Student: The target is a DNA-binding MarR family transcriptional regulator from Bacteroidota, possibly one domain of it, and the binder is a 63-residue minibinder.
Target sequence: MKKEKTVDFHIKTGWHAISRMYNAYAARYDMTMAIGYVLLNIDLEQGTPATKIGPLLGMEPRSLVRMLKSLEERGWIRRVVDENDKRFVRIFLTDAGKEKRELAREGVIQFNNVIRENIPLDKLVIFFEVMKEINRLVEDENAKLKANAIDELLIK
Starting binder sequence: SKLTDEEKEELEDLFFDNSSELVKRIKKMSPEEKDRVSDFMFQIFLELAENGDNPLVRRFMGQ

Here is the predicted structure of the unmutated complex.
Amino acid sequence: MKKEKTVDFHIKTGWHAISRMYNAYAARYDMTMAIGYVLLNIDLEQGTPATKIGPLLGMEPRSLVRMLKSLEERGWIRRVVDENDKRFVRIFLTDAGKEKRELAREGVIQFNNVIRENIPLDKLVIFFEVMKEINRLVEDENAKLKANAIDELLIK
Amino acid sequence: SKLTDEEKEELEDLFFDNSSELVKRIKKMSPEEKDRVSDFMFQIFLELAENGDNPLVRRFMGQ
């Protein structure tokens, strides 16, 4: 099967192309695309539990920990530990972090304006539906894999 | 030229729950109607693209 006939190929190559573009944009502001997305996932008023940030971005926990440490050293975030449960850490943006978050947000808006101006709305709606269905099918397959692994343990 | 709150809610529900009907409606819209709908849909797209923990992202992921 030719690679360009799979959804995997198009999702992978599309994301790599977008990632290169966002990294080039972000570099002007001493950021990476990954940093920009982390900053976008921190609630401006309430902050965000550190445990919620990684899963939303598909980041490995150790990679997220290193990034948050770097962002704190840069003065872009601060950590607030819950006095009643020291395992609960909320991440807040500093004023400098809010400025960087806004620059990241502007980059997303600029690119998605290009998309909106060049791709008909009905096609974009279809694309979102197709991606939603692909995600659902992946979750279905993951559930089958988990069920099979449990069955293997029980049979042994 | 603004969409009402009721129209926005209907468009949002179609987008998340019945996108094939939304596509059919968009294809029949006048250019002016498409512009108003596009402005609102773009707001939804931006909220999804920010990939934050918000009601629209949770709804899109089926959570």
What does the binder meet on the target?

Tutor: Mostly helices with an oily centre and a charged rim. The target's I109, L121, V125 and F128 offer greasy surface, while R105, R116, D122, E129, K132 and K52 bring charge. On the binder, F15, L22, V23, I26, M41, F45, L46 and F60 cover the greasy parts. D39, E50 and D53 form salt bridges with R116, R105 and K52. Both the structures and the shifts in binding are computed, by a model that scores predicted interfaces; nothing here is measured.

Student: Take K27L, F42Y and F45Y together, one substitution in helix 2 and two in helix 3. How does that design fare?

Tutor: It ranks far lower, so the starting design stays the running best. K27 lies against the target's D122, F42 against N112 and R116, and F45 against F128. The model settles on no reliable pose for the variant, so the new contacts can't be read. One plausible factor is that each tyrosine brings a polar hydroxyl to a spot where plain phenylalanine sat, but the three changes can't be separated.

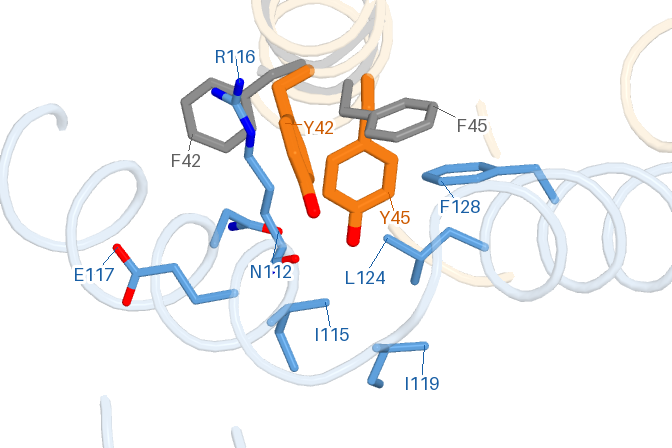
Binder substitutions F42Y and F45Y near target residues N112, R116, L124 and F128, with old side chains gray, new ones orange and the target blue, the variant laid onto the earlier design's pose. These views use one predicted model apiece and draw its polar contacts as dashes; a bond that most other predictions lack is treated as absent in the text.

Student: Back on the starting design, what about D39Y with F42P, both in helix 3?

Tutor: Binding is predicted to diminish greatly, and the running best is unchanged. D39 holds a salt bridge with the target's R116, and F42 rests on N112 and R116. Tyrosine has no negative charge to offer that arginine, which probably hurts. Proline is also a poor fit for the middle of a helix. Again the pose is too uncertain to show what replaces the old contacts.

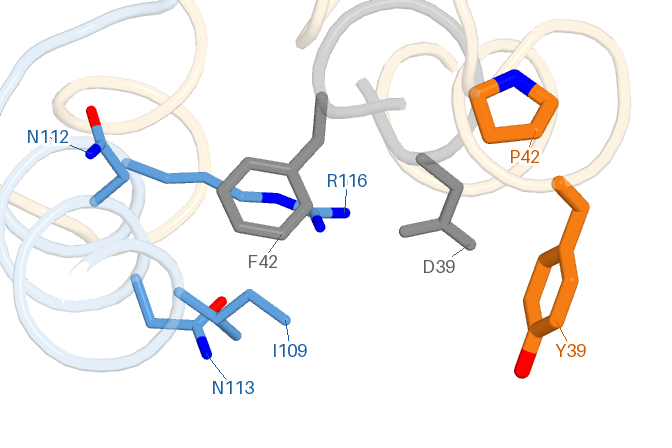
Binder substitutions D39Y and F42P near target residues I109, N112, N113 and R116, the variant laid onto the earlier design's pose.

Student: And S19R, F45L and L46A, starting from the same running best?

Tutor: Far lower in rank; nothing is carried forward. S19, in helix 2, hydrogen-bonds to the target's E129. In helix 3, F45 covers F128 and L46 covers I109. Leucine and alanine are both smaller than what they replace, so lost greasy contact is a likely contributor. Arginine could in principle pair with E129, but no dependable pose shows that it does.

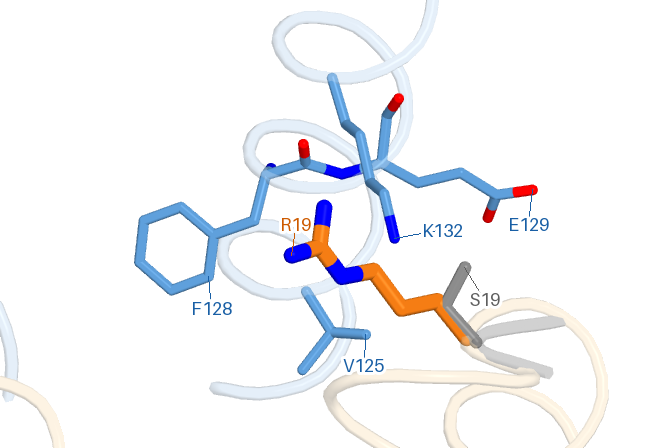
Binder substitution S19R near target residues V125, F128, E129 and K132.

Student: Suppose L46 is left alone and the set is S19R, S38E and F45L.

Tutor: The modelled interaction still gets much weaker, and the starting design remains the running best. S38, in helix 3, has only marginal contact with the target's R116 and L121. A glutamate there might be expected to suit R116, yet any such gain doesn't rescue the set. S19R and F45L recur here, but always in company, so neither can be blamed alone.

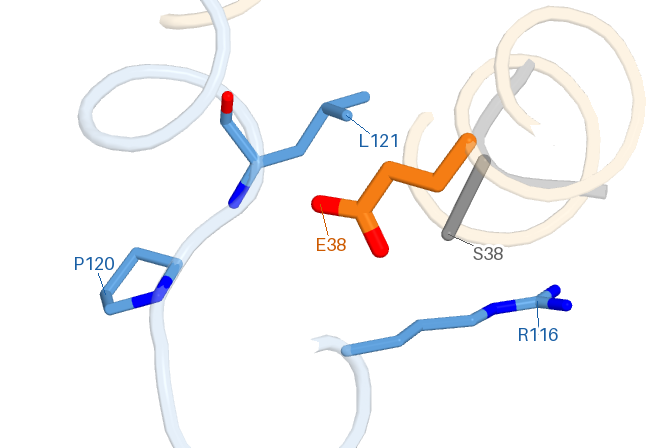
Binder substitution S38E near target residues R116, P120 and L121, the variant laid onto the earlier design's pose.

Student: Now V23R in helix 2 with G52I in the loop after helix 3?

Tutor: This design ranks lower, though the drop is less severe, and it is set aside. V23 is a small, greasy side chain against the target's V125 and I126. Arginine is long and charged, so it likely suits that patch badly. G52 only grazes N41 and L56 at this stage, and the uncertain pose leaves the effect of isoleucine open.

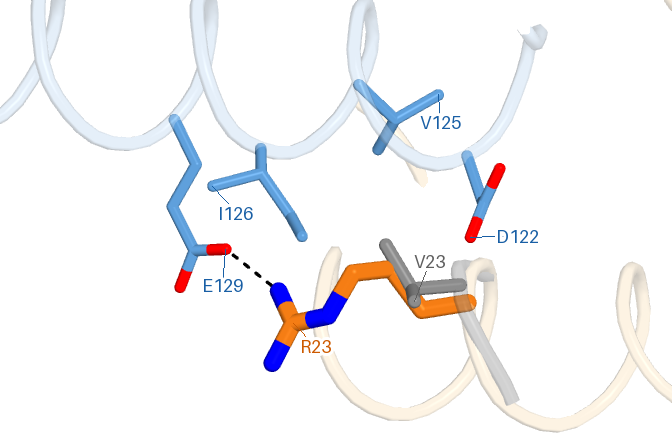
Binder substitution V23R near target residues D122, V125, I126 and E129.

Student: What does S19H do alongside F60M, which is in helix 4?

Tutor: It is predicted to diminish binding by a large margin, so the running best stands. S19 gives up its place beside the target's E129, and F60 gives up an aromatic ring that covers F128 and K132. Methionine is greasy but not aromatic, which may be part of the loss. The model gives no trustworthy pose, and the two effects stay tangled.

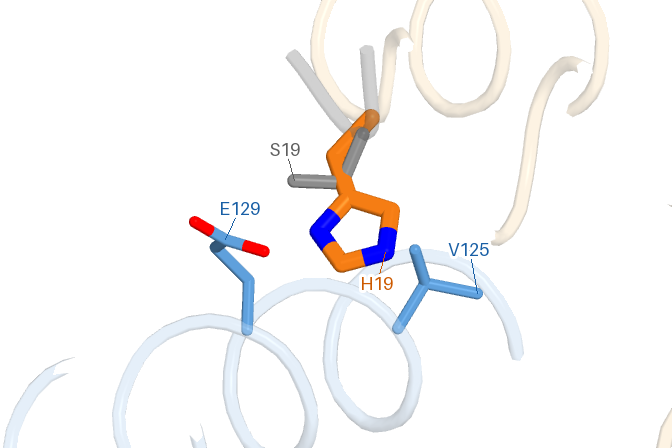
Binder substitution S19H near target residues V125 and E129.

Student: V23F on its own keeps that position greasy. How does it rank?

Tutor: Far lower, and this time a single substitution carries the whole result. Valine at 23 meets the target's V125 and I126. Phenylalanine is just as greasy but much bulkier, so the likeliest reading is that there isn't room for it. That would also fit V23R, another large side chain. The starting design is still the running best.

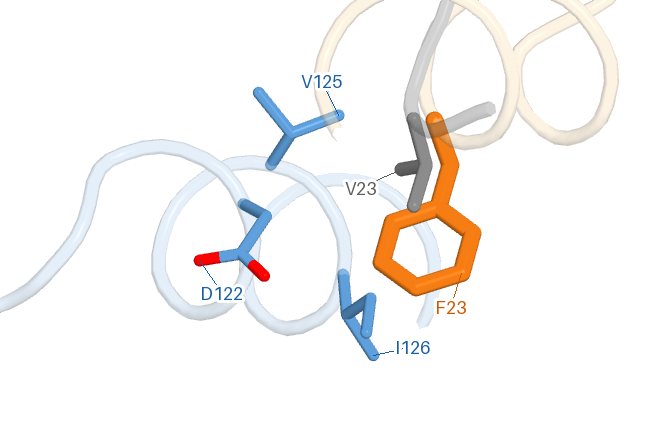
Binder substitution V23F near target residues D122, V125 and I126.

Student: Next, F16R in helix 1 with G52I again?

Tutor: The design ranks lower, and neither change is kept. The backbone of F16 hydrogen-bonds to the target's K132. Arginine puts a positive charge at a position next to that lysine, and repulsion could contribute. G52I now appears in two lower-ranked designs, each time with a partner, so its own share is unknown.

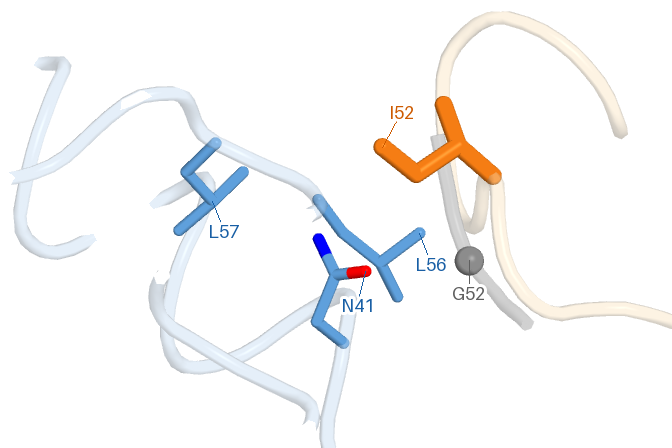
Binder substitution G52I near target residues N41, L56 and L57, the variant laid onto the earlier design's pose.

Student: How about F42H with E50M, both in helix 3?

Tutor: The design ranks far higher and becomes the running best, so H42 and M50 are carried forward. H42 still touches the target's R116 but no longer N112, which L46 now reaches. E50 gives up its salt bridge with R105, and M50 instead lies across L40, R105, V108 and I109. That flexible, greasy side chain plausibly gains more from its oily neighbours than the charge pair gave. The two changes arrive together, so neither gets sole credit.

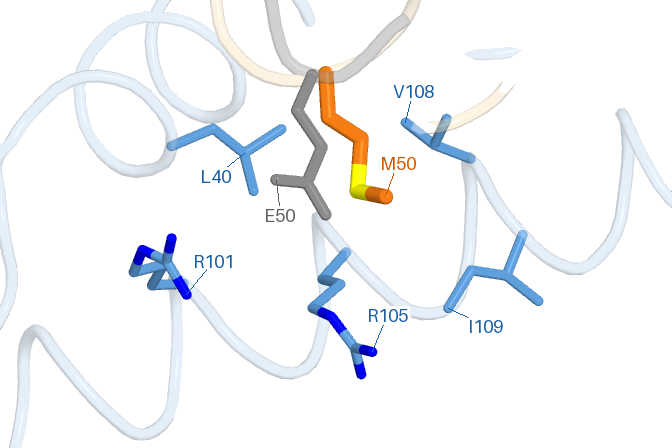
Binder substitution E50M near target residues L40, R101, R105, V108 and I109.

Student: From that new running best, what of K27Y and H42R?

Tutor: It ranks far lower, and H42 stays. H42 sits against the target's R116, so arginine sets one positive charge beside another, a probable source of repulsion. K27 has only slight contact with D122 now, and its swap to tyrosine can't be judged separately. No reliable pose emerges.

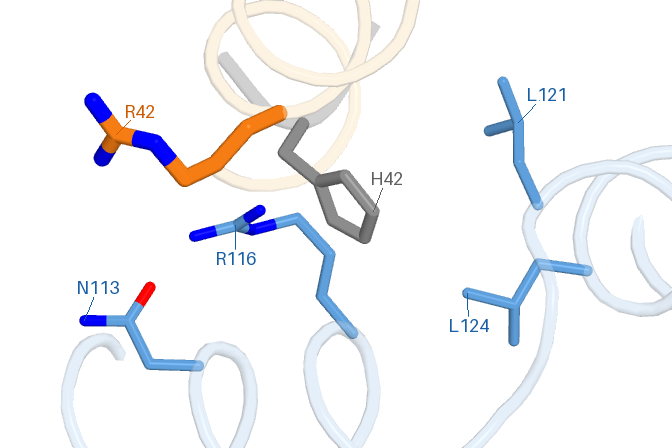
Binder substitution H42R near target residues N113, R116, L121 and L124.

Student: Then S19M by itself?

Tutor: The modelled interaction gets weaker, so S19 is retained. This pose can be read: M19 touches the target's V125, F128 and E129, more residues than serine did, but the hydrogen bond to E129 goes. Elsewhere F15 loses its backbone hydrogen bond to K132, F45 loses L124 and D53 loses L56. More contact at one position evidently doesn't guarantee a better rank; the contacts don't say which loss matters.

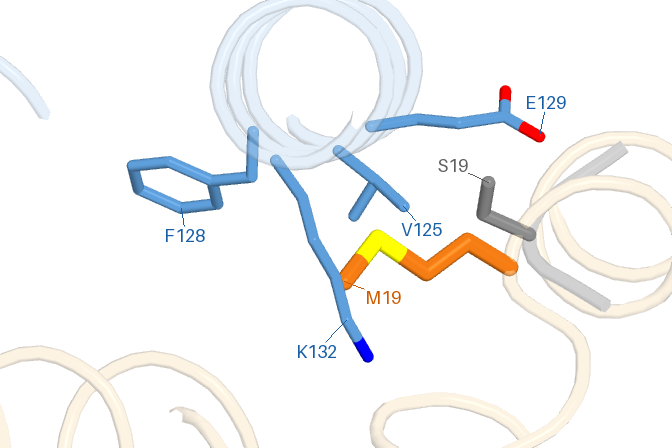
Binder substitution S19M near target residues V125, F128, E129 and K132.

Student: Consider F15E, V37M and F60W, spread over helices 1, 3 and 4.

Tutor: Binding is predicted to fall sharply, and the running best holds. F15 covers the target's F128, and its backbone hydrogen-bonds to K132. Glutamate could attract K132, but it is a poor replacement for a greasy ring against F128. V37 scarcely meets L121, while F60 covers F128 and K132. Tryptophan keeps an aromatic ring at 60 but is larger. With no dependable pose, the shares can't be divided.

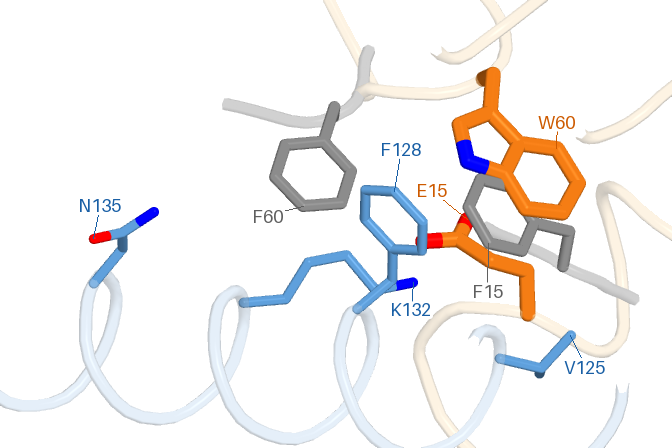
Binder substitutions F15E and F60W near target residues V125, F128, K132 and N135, the variant laid onto the earlier design's pose.

Student: What if H42F restores the original phenylalanine, together with K8V in helix 1 and S19P in helix 2?

Tutor: The design ranks far lower, so H42, K8 and S19 all stay. F42 reaches the target's I109, N112, N113 and R116, more than H42 does. P19 keeps contact with E129 but drops the hydrogen bond, and position 8 has no steady contact either way. F15 also loses its backbone hydrogen bond to K132. The richer contacts at 42 don't explain the fall, and no single change can be held responsible.

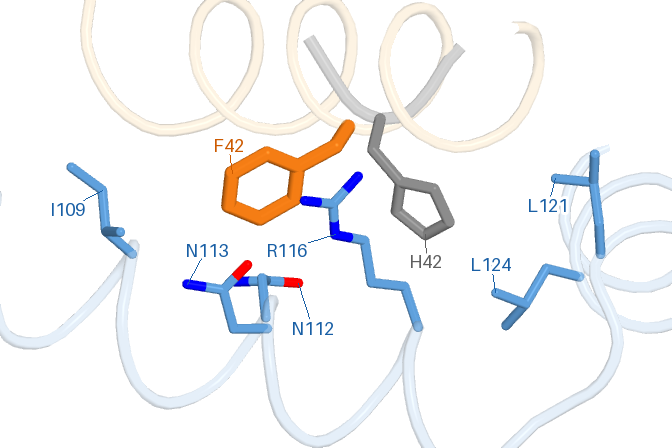
Binder substitution H42F near target residues I109, N112, N113, R116, L121 and L124.

Student: And G52I with F60K?

Tutor: Far lower again; both original residues remain. In the running best, G52's backbone hydrogen-bonds to the target's N41, and F60 covers F128 and K132. In the variant neither I52 nor K60 keeps a steady contact. Lysine swaps a greasy ring for a positive charge near K132, a likely handicap, though the loss at 52 could matter too.

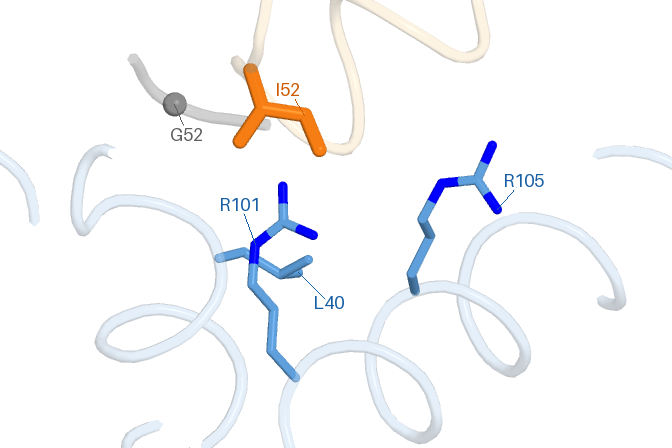
Binder substitution G52I near target residues L40, R101 and R105, the old binder laid onto the new pose.

Student: Try three in helix 3: S38L, M41Q and L48I.

Tutor: The modelled interaction becomes far weaker, and none of the three is adopted. M41 lies on the target's L121 and L48 on F128, while S38 has only a glancing contact with R116 and L121. Glutamine is polar where greasy methionine met leucine, a reasonable suspect. Leucine to isoleucine is a subtle change in shape, and its effect can't be isolated.

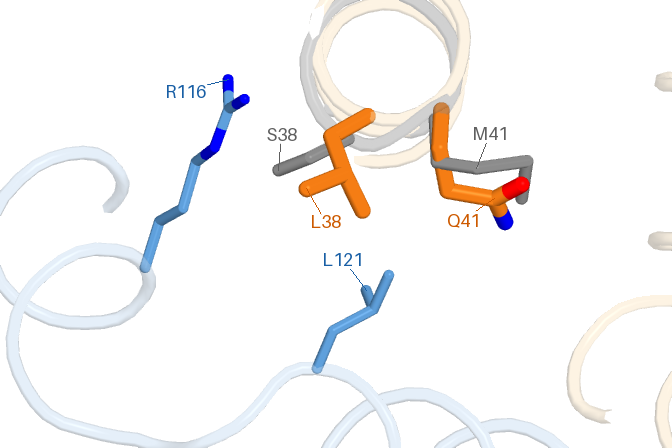
Binder substitutions S38L and M41Q near target residues R116 and L121.

Student: Now S19P returns, with K34F and D35E at the start of helix 3.

Tutor: This one ranks higher and is the new running best, carrying P19, F34 and E35. K34 had no steady contact; F34 covers the target's L121, and that added greasy contact probably helps. P19 still touches E129, but the hydrogen bonds from S19 and S20 to E129 are gone, as is F15's backbone bond to K132. E35 shows no steady contact in this pose. F60 also gains M131. Proline's own effect remains unclear, since it also features in a lower-ranked set.

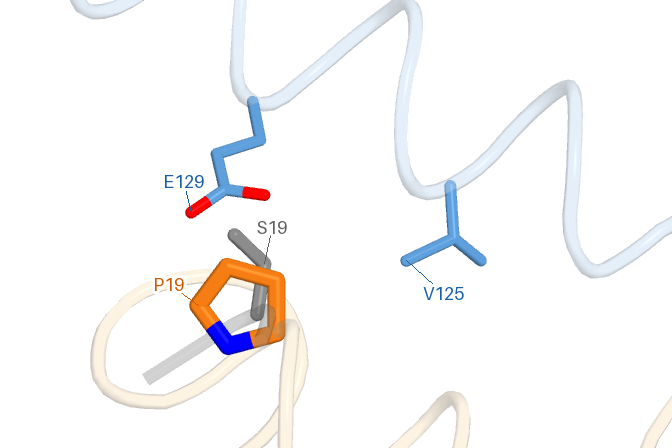
Binder substitution S19P near target residues V125 and E129.

Student: N54S, alone, in the loop before helix 4?

Tutor: It is predicted to boost binding, and S54 joins the running best. Neither asparagine nor serine touches the target steadily. Nearby, M50 gains a backbone hydrogen bond to the target's N41 and lets go of I109. Whether that shift accounts for the improvement isn't something the contacts can settle.

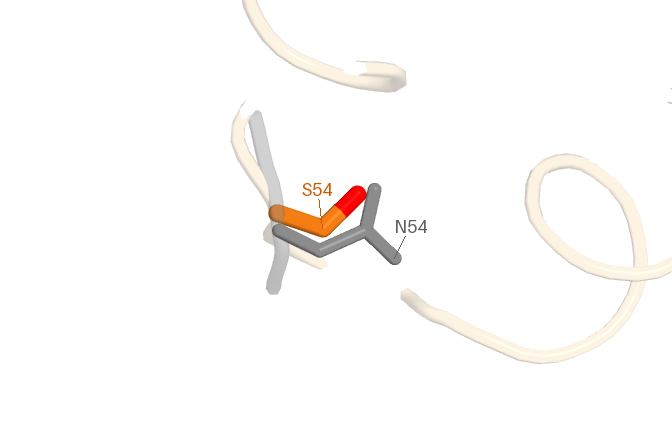
Binder substitution N54S, with no target residue close enough to be drawn.

Student: P19K would put a positive charge beside E129. Does it pay?

Tutor: No, the design ranks far lower and P19 stays. K19 does form a salt bridge with the target's E129 and touches V125 and F128, but it also sits close to K132, a like charge that probably offsets some of the benefit. Further away, E35 loses a salt bridge with R116, and L48 and F60 both lose F128. One attractive pair doesn't make up for the rest.

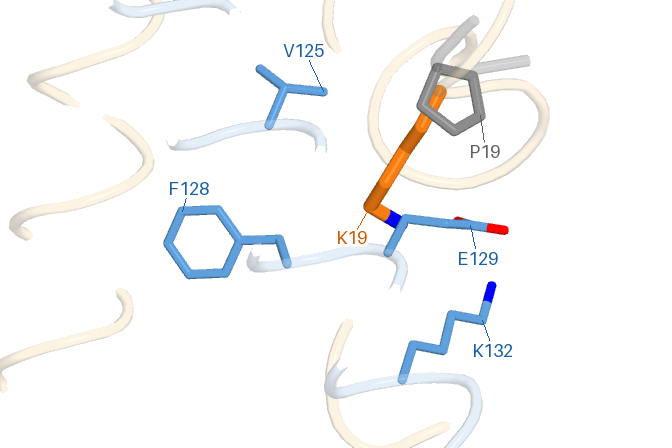
Binder substitution P19K near target residues V125, F128, E129 and K132.

Student: And I26Y, also a single substitution in helix 2?

Tutor: It ranks far lower, leaving I26 in place. Y26 still meets the target's L121 and D122, and its side chain adds a hydrogen bond to the backbone of D122. Yet E35 loses its salt bridge with R116 and L46 loses V108. The bulkier ring may disturb the surrounding fit, so the local gain comes at a cost elsewhere.

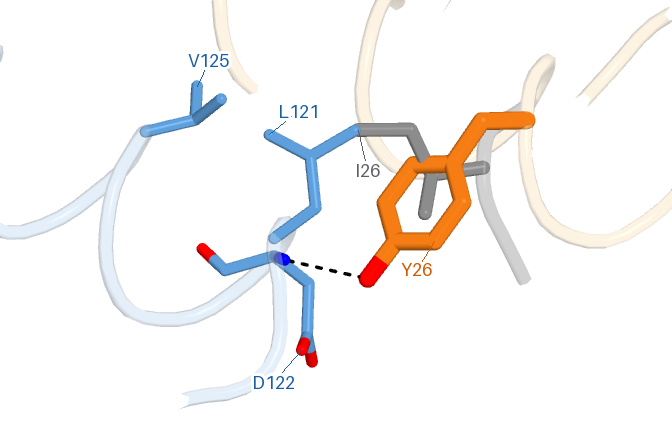
Binder substitution I26Y near target residues L121, D122 and V125.

Student: Which design is best overall, then?

Tutor: The one carrying S19P, K34F, D35E, F42H, E50M and N54S, which ranks far higher than the starting design.
Final binder sequence: SKLTDEEKEELEDLFFDNPSELVKRIKKMSPEEFERVSDFMHQIFLELAMNGDSPLVRRFMGQ

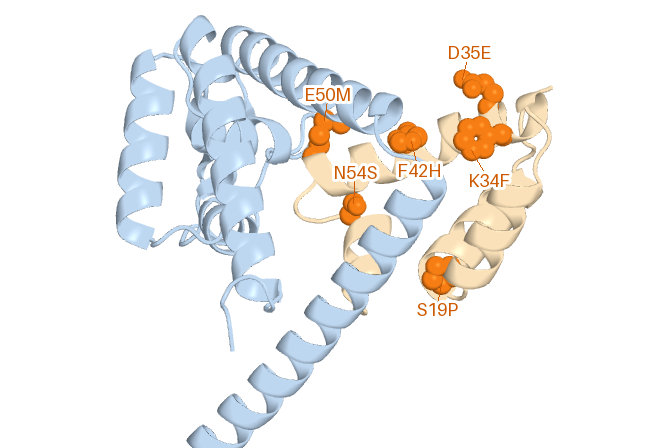
The whole final complex, target pale blue and binder pale orange, with the side chains that differ from the start as orange spheres.

Student: What does this target want from a binder?

Tutor: The predictions favor a greasy core with well-placed charge around it. Phenylalanines at 15, 45 and 60 cover the target's F128, and every replacement tried there ranks lower, including tyrosine at 45 and tryptophan at 60, though always in combination. At 23 and 26, compact valine and isoleucine are favored: V23F and I26Y each fail to improve the rank alone, so bulk is best avoided there. Methionine at 50 suits the patch around L40 and V108, and phenylalanine at 34 suits L121, but each was tested only with partners.

Student: And the charged and polar positions?

Tutor: Near R116, acids at 35 and 39 form salt bridges in the final model, and histidine at 42 is favored over the alternatives tried, again only in combinations. Positive charge near R116 or K132 looks risky. At 19, proline sits in the best design, but its benefit isn't isolated; lysine there is clearly disfavored. Glycine at 52 is worth keeping, since its backbone bonds to N41 and every set with isoleucine ranks lower. Serine at 54 is favored on its own, for reasons the contacts don't reveal. Above all, judge the whole interface: S19M, P19K and I26Y all add local contacts, and all are predicted to bind less well.